# Reading mutations at an antibody interface with a glyoxalase-family protein

The target is a glyoxalase/fosfomycin resistance/dioxygenase domain-containing protein from Pseudomonadota: MQVQPYLFFGGRCDEALKFYGNALGARVNFLVRYRDAPPNPERPTPPEMADKVMHANFQIGDSLLMCSDGDCASGRQQAHDGYSLSLAPKTVEDGKRMFDALLADGGAVTMPFEKTFWALGFGMLRDKFGVHWMINVEDPDMKK

The starting binder is an antibody Fv: VH: EVTLKESGPALVKPTQTLTLTCTFSGFSPSDRNLNVGWIRQPPGKALEWLANIYYNGTKRYNPSLKNRLTISKDTSKNQVVLTMTNMDPVDTATYYCARSYLGSYPVWGQGTMVTVSS VL: DIQMTQSPSSLSASVGDRVTITCLASEDILIEVAWYQQKPGKAPKLLIYAASNLQSGVPSRFSGSGSGTDYTLTISSLQPEDFATYYCQQDYGSSITFGGGTKVEIK

In silico complex, binder last:
């Protein structure tokens, strides 16, 4: 049994998957669009949703995540409040590269990426989709 | 499993309208709302997508041909119909209908050869 | 419109060989790729969907891989019945396009 994040992108799921591919090396493992979904007579797919992502699986390193466009017919940004996704790159160089890449195209720094007492590099940001990230390059001398 | 079969004329004169019918067999009530695509293949050439129709009525057309194509579903007969206007000898091809599922075509009809000639 | 550049256009190989066929998409297509086998006079047969998923009833010597713009069909040990033309197909965005095909001949 595992807990896996499920992210809603409100019509921007294609954009998000490409963005995370470029920024984090994310790999899409499965994707189905509403036009290809099995029929559901209780909830017919509106024509404007046909090209939107009903469900996708993607992988960042060893972690599996899921996403979709949800019920939204618009491209409006979804709220991702109350949680963060933490990445643990092995080097400060990789951590800085990922931090800067996630900031691209309208992201915002919430904590600058710098050395701390617990990490060789740590930073927090909100990306262009409103998703909150932590980049934590662990200090092996502080693992306890 | 659903079986698909194409029907229509084998010979069409230039400028005429081609009408092709895709008929399902092996159909169950749950299969009534199938997604169907049309694909053609000129002799010795690659496959070319024409159109898809989805269970909810959504239609997609090859943009280079969209002014010539109409796809529709005849729910009373378990049929999908493709019309293609202003036929030309370059449109000579085998025409396939196929079930569309998860972005691919897992089930194809046998195809029907359409020759466009005077 | 998304171009699928398929290579090689033809190849000859011996039974038992590992065969690799590639498709290059003109833009990132998010694994929305299928692979088909077509024998002369027959309709295409689906082998692989969503870049890497083996269709039911297809032998395990067939596999698909790739991401972004680069996708590959592999036959791990070519058999005599694998003589055919192979096509990739994308279903990203508003249109569907096929690659130009790869004819595989047995030496």
């Amino acid at each position: 049994m595992q807990v896996q994040p499920y992210l809603f992108f409100g019509g921007r799921c294609d954009e998000a998957l490409k963005f995370y591919g470029n920024a984090l090396g994310a790999r899409v493992n499965f994707l189905v669009r509403y036009r290809d979904a099995p029929p559901n007579p209780e909830r017919p797919t509106p024509p404007e949703m046909a090209d939107k992502v009903m469900h996708a699986n993607f992988q960042i390193g060893d972690s599996l995540l899921m996403c979709s466009d949800g019920d939204c017919a618009s491209g409006r940004q979804q709220a991702h409040d109350g949680y963060s996704l933490s990445l643990a790159p092995k080097t400060v160089e990789d951590g800085k590269r990922m931090f800067d890449a996630l900031l691209a195209d309208g992201g915002a720094v919430t904590m600058p990426f710098e050395k701390t007492f617990w990490a060789l590099g740590f930073g927090m940001l909100r990306d262009k989709f409103g998703v909150h990230w932590m980049i934590n390059v662990e200090d092996p001398d502080m693992k306890k | 499993e659903v079986t698909l079969k194409e029907s229509g004329p084998a010979l069409v004169k230039p400028t005429q309208t081609l009408t092709l019918t895709c008929t399902f067999s092996g159909f169950s009530p749950s299969d009534r709302n199938l997604n169907v695509g049309w694909i053609r293949q000129p002799p010795g050439k690659a496959l070319e997508w024409l159109a898809n129709i989805y269970y909810n009525g959504t239609k997609r057309y090859n943009p280079s041909l969209k002014n010539r194509l109409t796809i529709s579903k005849d729910t009373s007969k378990n049929q999908v119909v493709l019309t293609m206007t202003n036929m030309d000898p370059v449109d000579t091809a085998t025409y396939y209908c196929a079930r569309s599922y998860l972005g691919s075509y897992p089930v194809w009809g046998q195809g029907t050869m359409v020759t466009v000639s005077s | 419109d998304i171009q699928m550049t398929q290579s090689p256009s033809s190849l000859s190989a011996s039974v038992g060989d590992r065969v690799t066929i590639t498709c290059l998409a003109s833009e990132d297509i998010l694994i929305e790729v299928a692979w088909y086998q077509q024998k002369p006079g027959k309709a295409p047969k689906l082998l692989i969907y969503a870049a890497s998923n083996l269709q039911s009833g297809v032998p395990s010597r067939f596999s698909g891989s790739g991401s972004g713009t680069d996708y590959t069909l592999t036959i791990s040990s070519l058999q005599p019945e694998d003589f055919a033309t192979y096509y990739c197909q994308q279903d990203y965005g508003s249109s569907i396009t096929f690659g130009g095909g790869t004819k595989v001949e047995i030496k």

The site spans the target's helical Asp14, Leu17 and Lys18, a strand from Val28 to Arg33, a helical turn from Tyr34 to Asp36, and loop and helix residues between Ala37 and Asp51.

Antibody residues are labelled VH or VL, and all others belong to the target. Numbering runs sequentially along each chain. Each mutant is built on and compared with the reference, the best design so far. All structures and outcomes come from computation, with none measured experimentally.

## Mutant 1

Does lysine in place of VH Leu102, with tryptophan in place of VL Ile31, hurt binding?

Prediction: Yes, it hurts modelled binding severely.

In the reference, VH Leu102 rests against Val32, and VL Ile31 against Val28, Asn29 and Phe30. The mutant cannot be placed reliably, so its contacts are unknown. Added charge or bulk may fit this strand poorly, but neither mutation can be blamed individually.

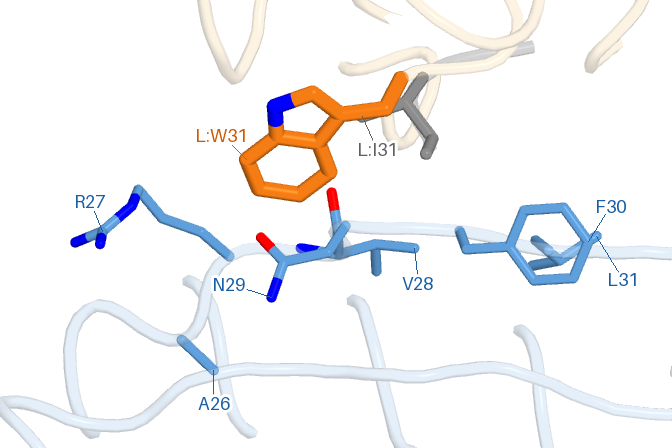
Tryptophan in place of VL Ile31 near target Ala26 to Leu31, with the old side chain gray, the new one orange and the target blue. Throughout, dashed lines are the polar contacts of just the one model drawn; some don't hold up in repeat predictions, and the text doesn't count them.

## Mutant 2

Does the mutant with lysine in place of VH Arg60 lose affinity?

Prediction: No, it gains predicted affinity and becomes the reference.

VH Arg60 lies against Arg35, another positive residue. Lysine remains near that charge but forms a salt bridge with Asp51, a plausible source of the gain. Nearby, Asp36 exchanges its hydrogen bond to VH Gly103 for one to VH Asn35 and gains contact with VH Tyr101.

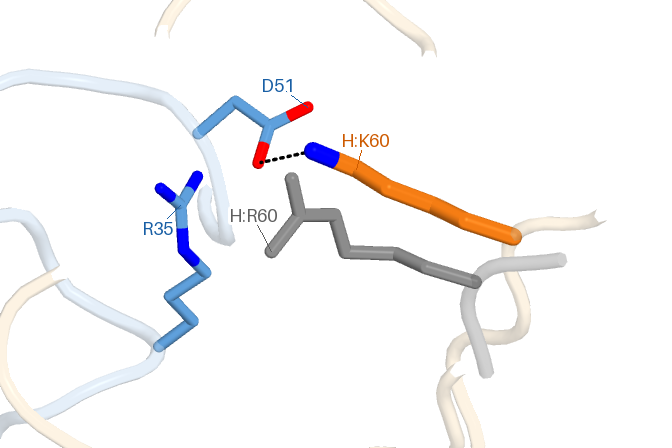
Lysine in place of VH Arg60, with target Arg35 and Asp51.

## Mutant 3

How does leucine in place of VH Tyr55 affect affinity?

Prediction: Computed affinity shows no discernible change, so tyrosine stays.

Tyrosine hydrogen-bonds to the backbone of Tyr34 and Ala37 and leans on Arg35 and Pro39. Leucine keeps only the Pro39 contact. That nonpolar packing may be the essential part of this position's job.

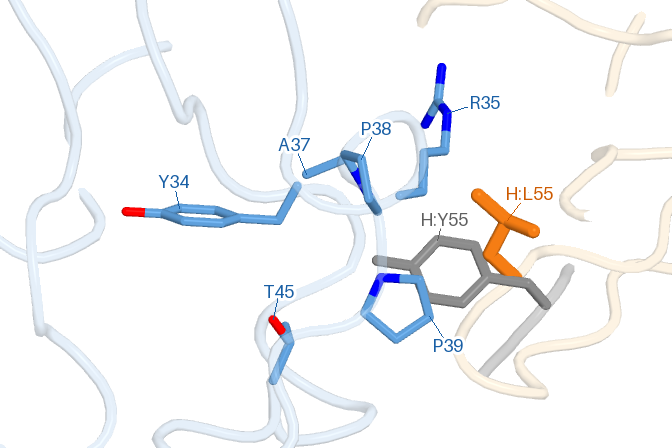
Leucine in place of VH Tyr55, with target Tyr34, Arg35, Ala37 and Pro39.

## Mutant 4

Does arginine in place of VH Tyr101 undermine what the reference does well?

Prediction: No, it keeps pace, but is not adopted.

Tyrosine packs against Asp36, whereas arginine only grazes it. The opposite charges form no salt bridge in the model.

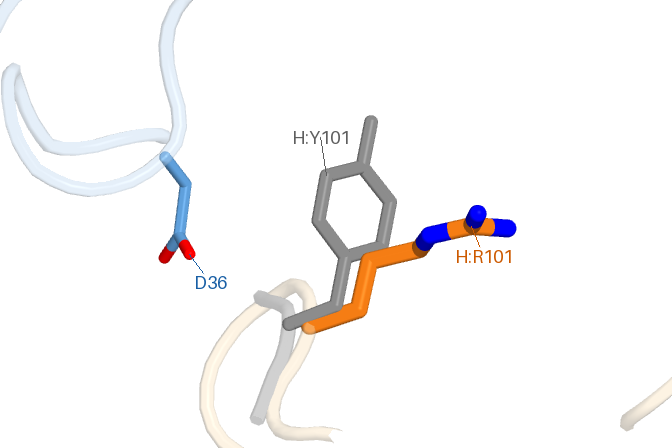
Arginine in place of VH Tyr101, with target Asp36.

## Mutant 5

Does alanine in place of VH Gly103, with aspartate in place of VL Tyr92, hurt binding?

Prediction: No, modelled binding is essentially unchanged, and the reference stands.

VH Ala103, like glycine, hardly reaches the target. VL Asp92 gives up tyrosine's packing against Asp14 and Lys18 and its hydrogen bond to Lys18. New hydrogen bonds from VH Tyr54 to Arg35 and VH Thr58 to the Pro47 backbone may compensate.

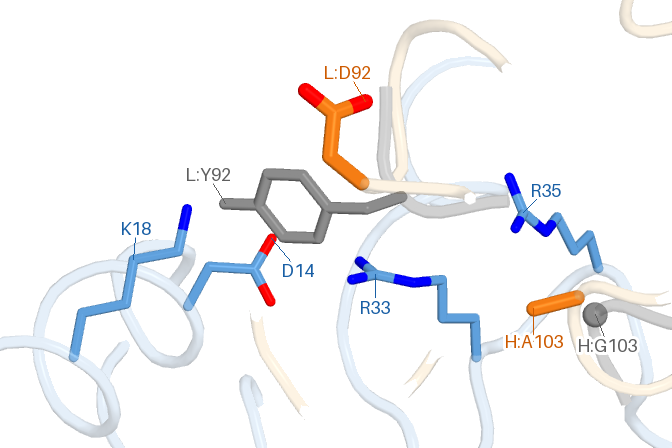
Aspartate in place of VL Tyr92 and alanine in place of VH Gly103, with target Asp14, Lys18, Arg33 and Arg35.

## Mutant 6

Does the mutant with asparagine in place of VH Ser100 lose affinity?

Prediction: No, computed affinity is preserved.

Both small polar residues make only marginal contact with Asp36, which probably leaves little to gain or lose. Serine stays.

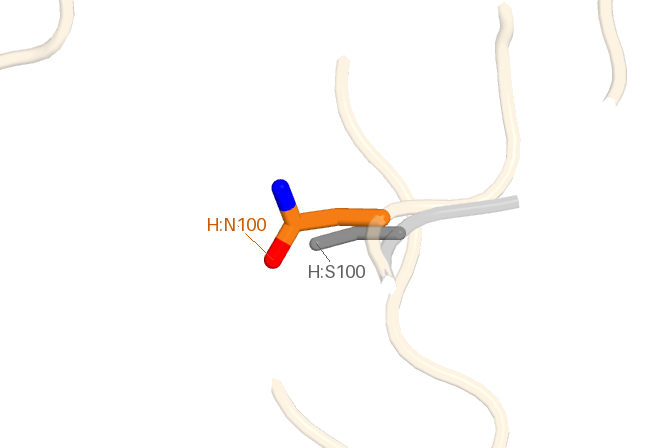
Asparagine in place of VH Ser100, with no target residue close enough to draw.

## Mutant 7

What does threonine in place of VH Asn56 do to affinity?

Prediction: Expected affinity increases, and this mutant becomes the reference.

Asparagine skims the target around Thr45 and Ala50, while threonine settles against both. Its compact, branched side chain seems to suit this surface. Neighboring VH Thr58 also gains contact with Ala50 and a hydrogen bond to the Pro47 backbone.

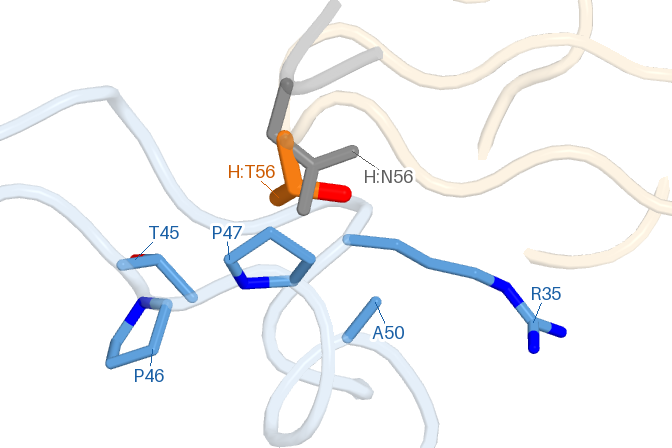
Threonine in place of VH Asn56, with target Thr45, Pro47 and Ala50.

## Mutant 8

Does tryptophan in place of VH Thr56, with phenylalanine in place of VL Ile31, undermine the reference's strengths?

Prediction: Yes, it undermines them badly.

VH Trp56 leaves Ala50 and reaches Arg35, Pro39 and the Tyr34 backbone. VH Tyr55 loses its backbone hydrogen bonds and Arg35 contact, suggesting that the rings compete for space. VL Phe31 keeps Val28 and adds Arg27. Either mutation could contribute, and both are dropped.

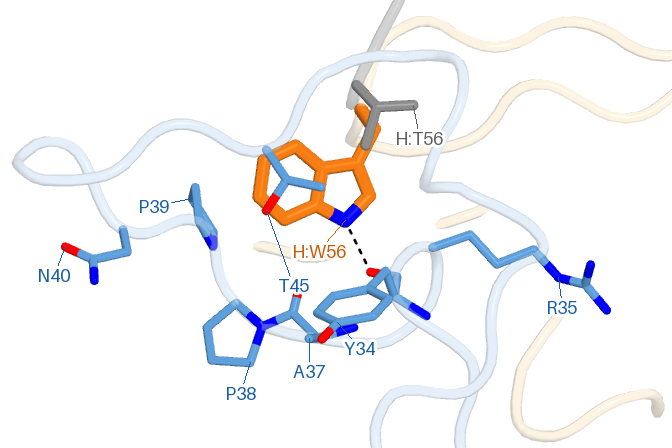
Tryptophan in place of VH Thr56, with target Tyr34, Arg35, Pro39 and Thr45.

## Mutant 9

Does aspartate in place of VL Ser52 hurt binding?

Prediction: No, modelled binding stays about the same.

Neither residue makes lasting contact with the target, so the new charge apparently has no partner there. The reference is unchanged.

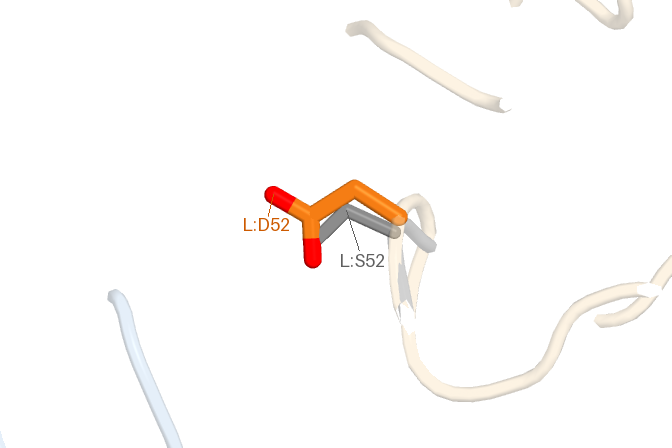
Aspartate in place of VL Ser52, with no target residue near enough to show.

## Mutant 10

Does the mutant with aspartate in place of VH Thr56 and tryptophan in place of VH Thr58 lose affinity?

Prediction: Yes, predicted affinity falls, so both threonines stay.

VH Asp56 no longer packs against Thr45 and Ala50. VH Trp58 lies against Arg35, Ala50 and Asp51 but lacks the Pro47 hydrogen bond, and VH Lys60 loses its salt bridge. The extra packing apparently cannot repay these combined losses.

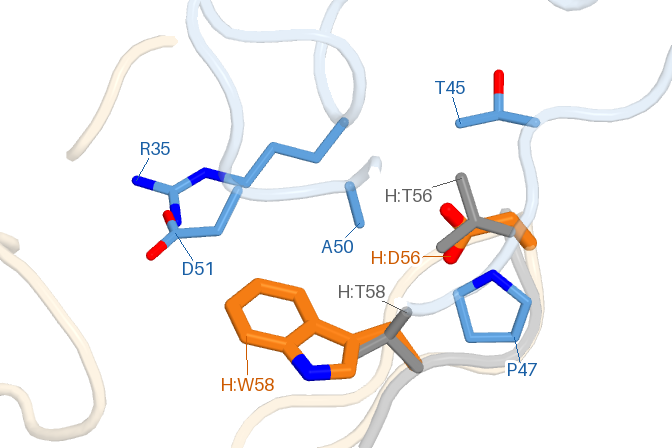
Tryptophan in place of VH Thr58 and aspartate in place of VH Thr56, with target Arg35, Thr45, Ala50 and Asp51.

## Mutant 11

How do phenylalanine in place of VH Tyr54 and arginine in place of VH Tyr55 affect affinity?

Prediction: Computed affinity decreases, and neither is kept.

VH Phe54 preserves the packing against Arg35. VH Arg55 retains the Ala37 hydrogen bond but loses Tyr34, Arg35 and Pro39. That lost packing is a plausible cause, though the mutations are not tested separately.

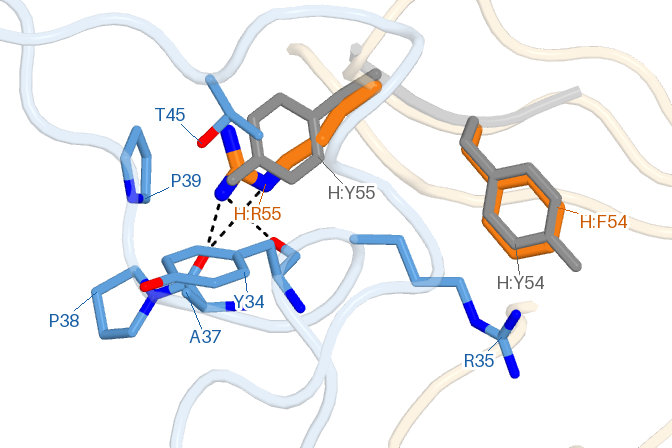
Arginine in place of VH Tyr55 and phenylalanine in place of VH Tyr54, with target Arg35, Ala37 and Pro39.

## Mutant 12

Does alanine in place of both VH Gly103 and VL Glu32 undermine what the reference does well?

Prediction: No, it builds on it and becomes the new reference.

VL Ala32 gives up glutamate's salt bridge to Arg33, and VH Ala103 only brushes Arg35 and Asp36. VL Tyr92 gains a hydrogen bond to Asp14, but the contacts do not fully explain the improvement. Neither alanine is tested alone, so credit goes to the pair.

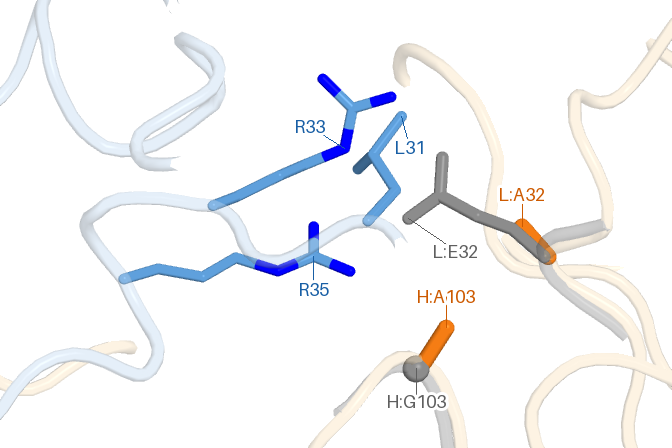
Alanine in place of VL Glu32 and VH Gly103, with target Leu31, Arg33 and Arg35.

## Mutant 13

Does threonine in place of VL Asp91 hurt binding?

Prediction: Yes, modelled binding suffers greatly, so aspartate stays.

Aspartate forms a salt bridge with Arg35, whereas neutral threonine offers only a hydrogen bond from its backbone. VH Asn35 and VH Tyr101 also lose Asp36, and VH Leu102 loses Val32. This charge pair may therefore help position both chains.

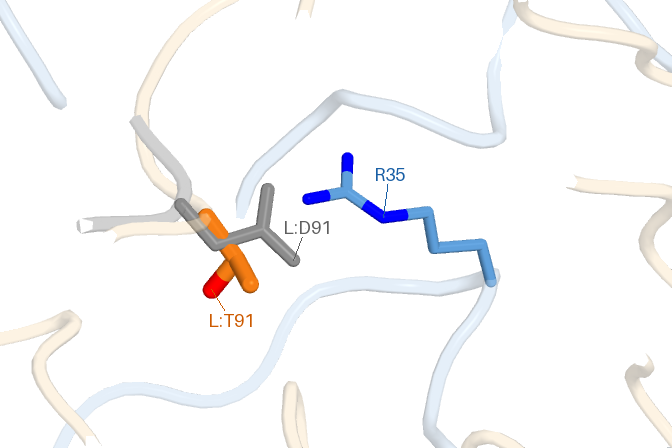
Threonine in place of VL Asp91, with target Arg35.

## Mutant 14

Does the mutant with phenylalanine in place of VH Tyr101 lose affinity?

Prediction: No, expected affinity is preserved.

Both rings rest against Asp36, so the hydroxyl appears dispensable. The reference keeps tyrosine.

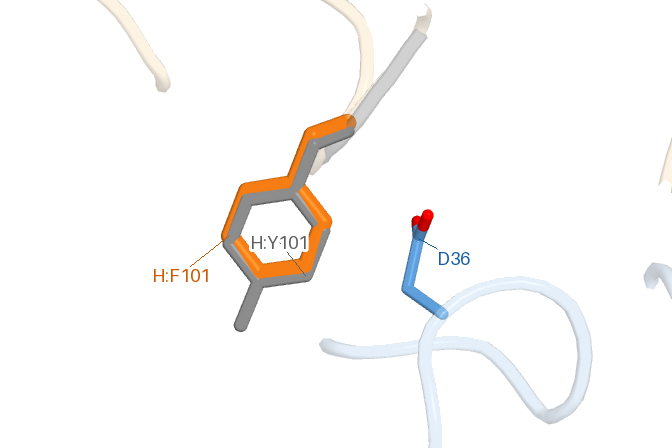
Phenylalanine in place of VH Tyr101, with target Asp36.

## Mutant 15

What do asparagine in place of VH Thr56 and phenylalanine in place of VH Lys60 do to affinity?

Prediction: Computed affinity decreases sharply, and the reference stands.

Asparagine reverses mutant 7, giving up close contact with Thr45 and Ala50, and VH Thr58 loses its Pro47 hydrogen bond. VH Phe60 touches Arg35 but cannot form a salt bridge with Asp51. Both mutations plausibly contribute.

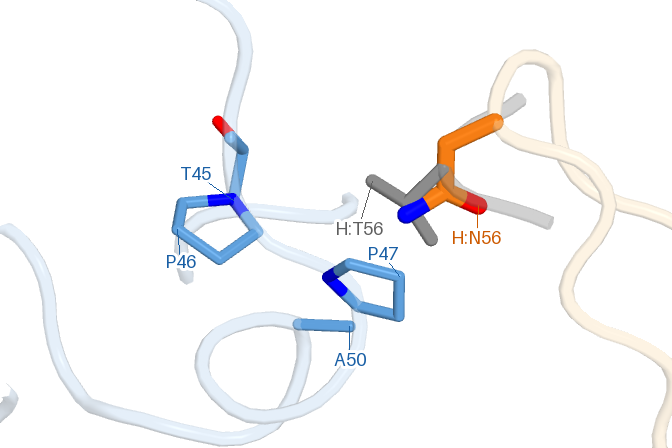
Asparagine in place of VH Thr56, with target Thr45, Pro46, Pro47 and Ala50.

## Mutant 16

Does asparagine in place of VL Leu30 undermine the reference's strengths?

Prediction: Yes, it undermines them, so leucine stays.

Leucine nestles among Asp14, Leu17, Lys18 and Leu31, spanning helix and strand. Asparagine instead packs only against Val28. A polar amide probably suits this partly hydrophobic patch less well.

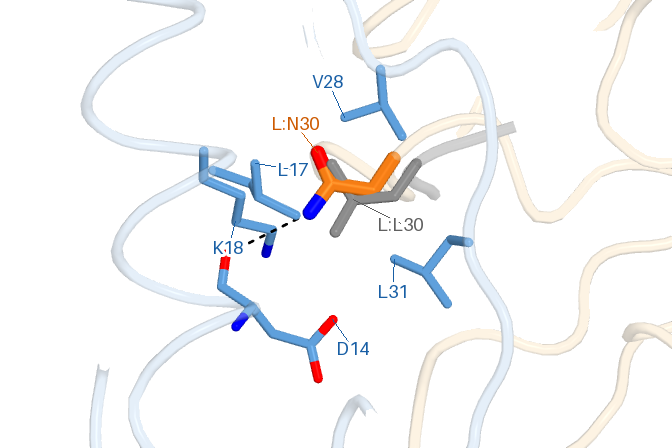
Asparagine in place of VL Leu30, with target Asp14, Leu17, Lys18, Val28 and Leu31.

## Mutant 17

Does histidine in place of VH Tyr55, with phenylalanine in place of VL Asp28, hurt binding?

Prediction: Yes, it hurts modelled binding, and neither is kept.

VH His55 trades tyrosine's contacts, including Pro39, for a hydrogen bond to the Arg35 backbone. VL Phe28 still touches Lys18, but its backbone no longer hydrogen-bonds to it. Either loss could matter.

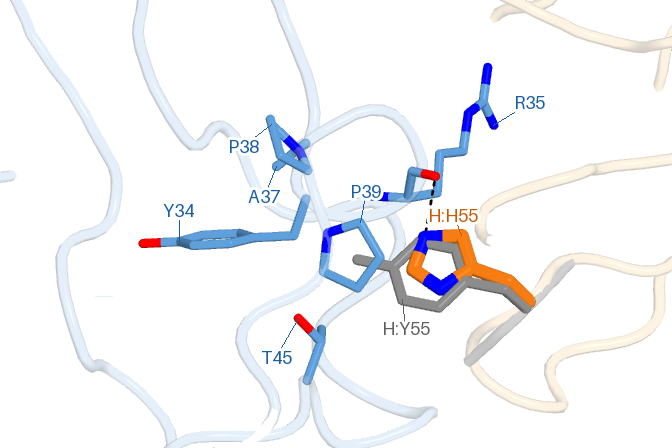
Histidine in place of VH Tyr55, with target Tyr34, Arg35, Ala37 and Pro39.

## What this target wants

The best design is mutant 12, predicted to be far better than the start: VH: EVTLKESGPALVKPTQTLTLTCTFSGFSPSDRNLNVGWIRQPPGKALEWLANIYYTGTKKYNPSLKNRLTISKDTSKNQVVLTMTNMDPVDTATYYCARSYLASYPVWGQGTMVTVSS VL: DIQMTQSPSSLSASVGDRVTITCLASEDILIAVAWYQQKPGKAPKLLIYAASNLQSGVPSRFSGSGSGTDYTLTISSLQPEDFATYYCQQDYGSSITFGGGTKVEIK

It carries threonine in place of VH Asn56, lysine in place of VH Arg60, and alanine in place of both VH Gly103 and VL Glu32.

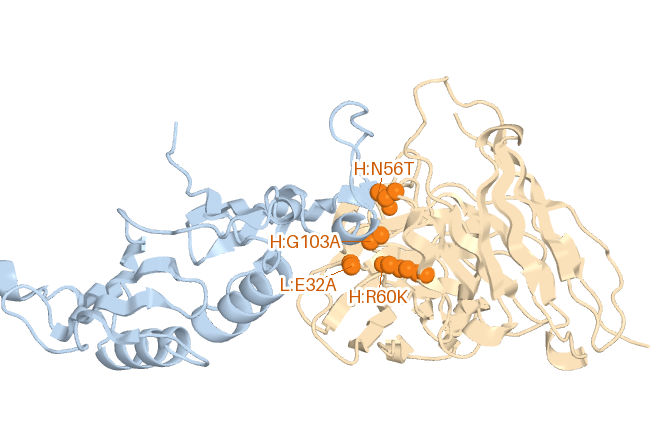
The final complex, with the target pale blue, the binder pale orange and side chains that differ from the start as orange spheres.

The predictions favor specific charge pairs: VL Asp91 facing Arg35, and VH Lys60 reaching Asp51. The salt bridge to Arg33 appears dispensable, at least with alanine at both VL 32 and VH 103.

They also favor well-fitted packing: compact threonine at VH 56 against Thr45 and Ala50, leucine at VL 30 between helix and strand, and tyrosine or leucine at VH 55 against Pro39. VH 100, VH 101 and VL 52 tolerate the replacements tried.

The clearest things to avoid are neutralizing VL Asp91 and making VL Leu30 polar. With less certainty, because the mutations come in pairs, the predictions also disfavor large aromatics at VH 56, VH 58, VH 60 and VL 31, and lysine at VH 102.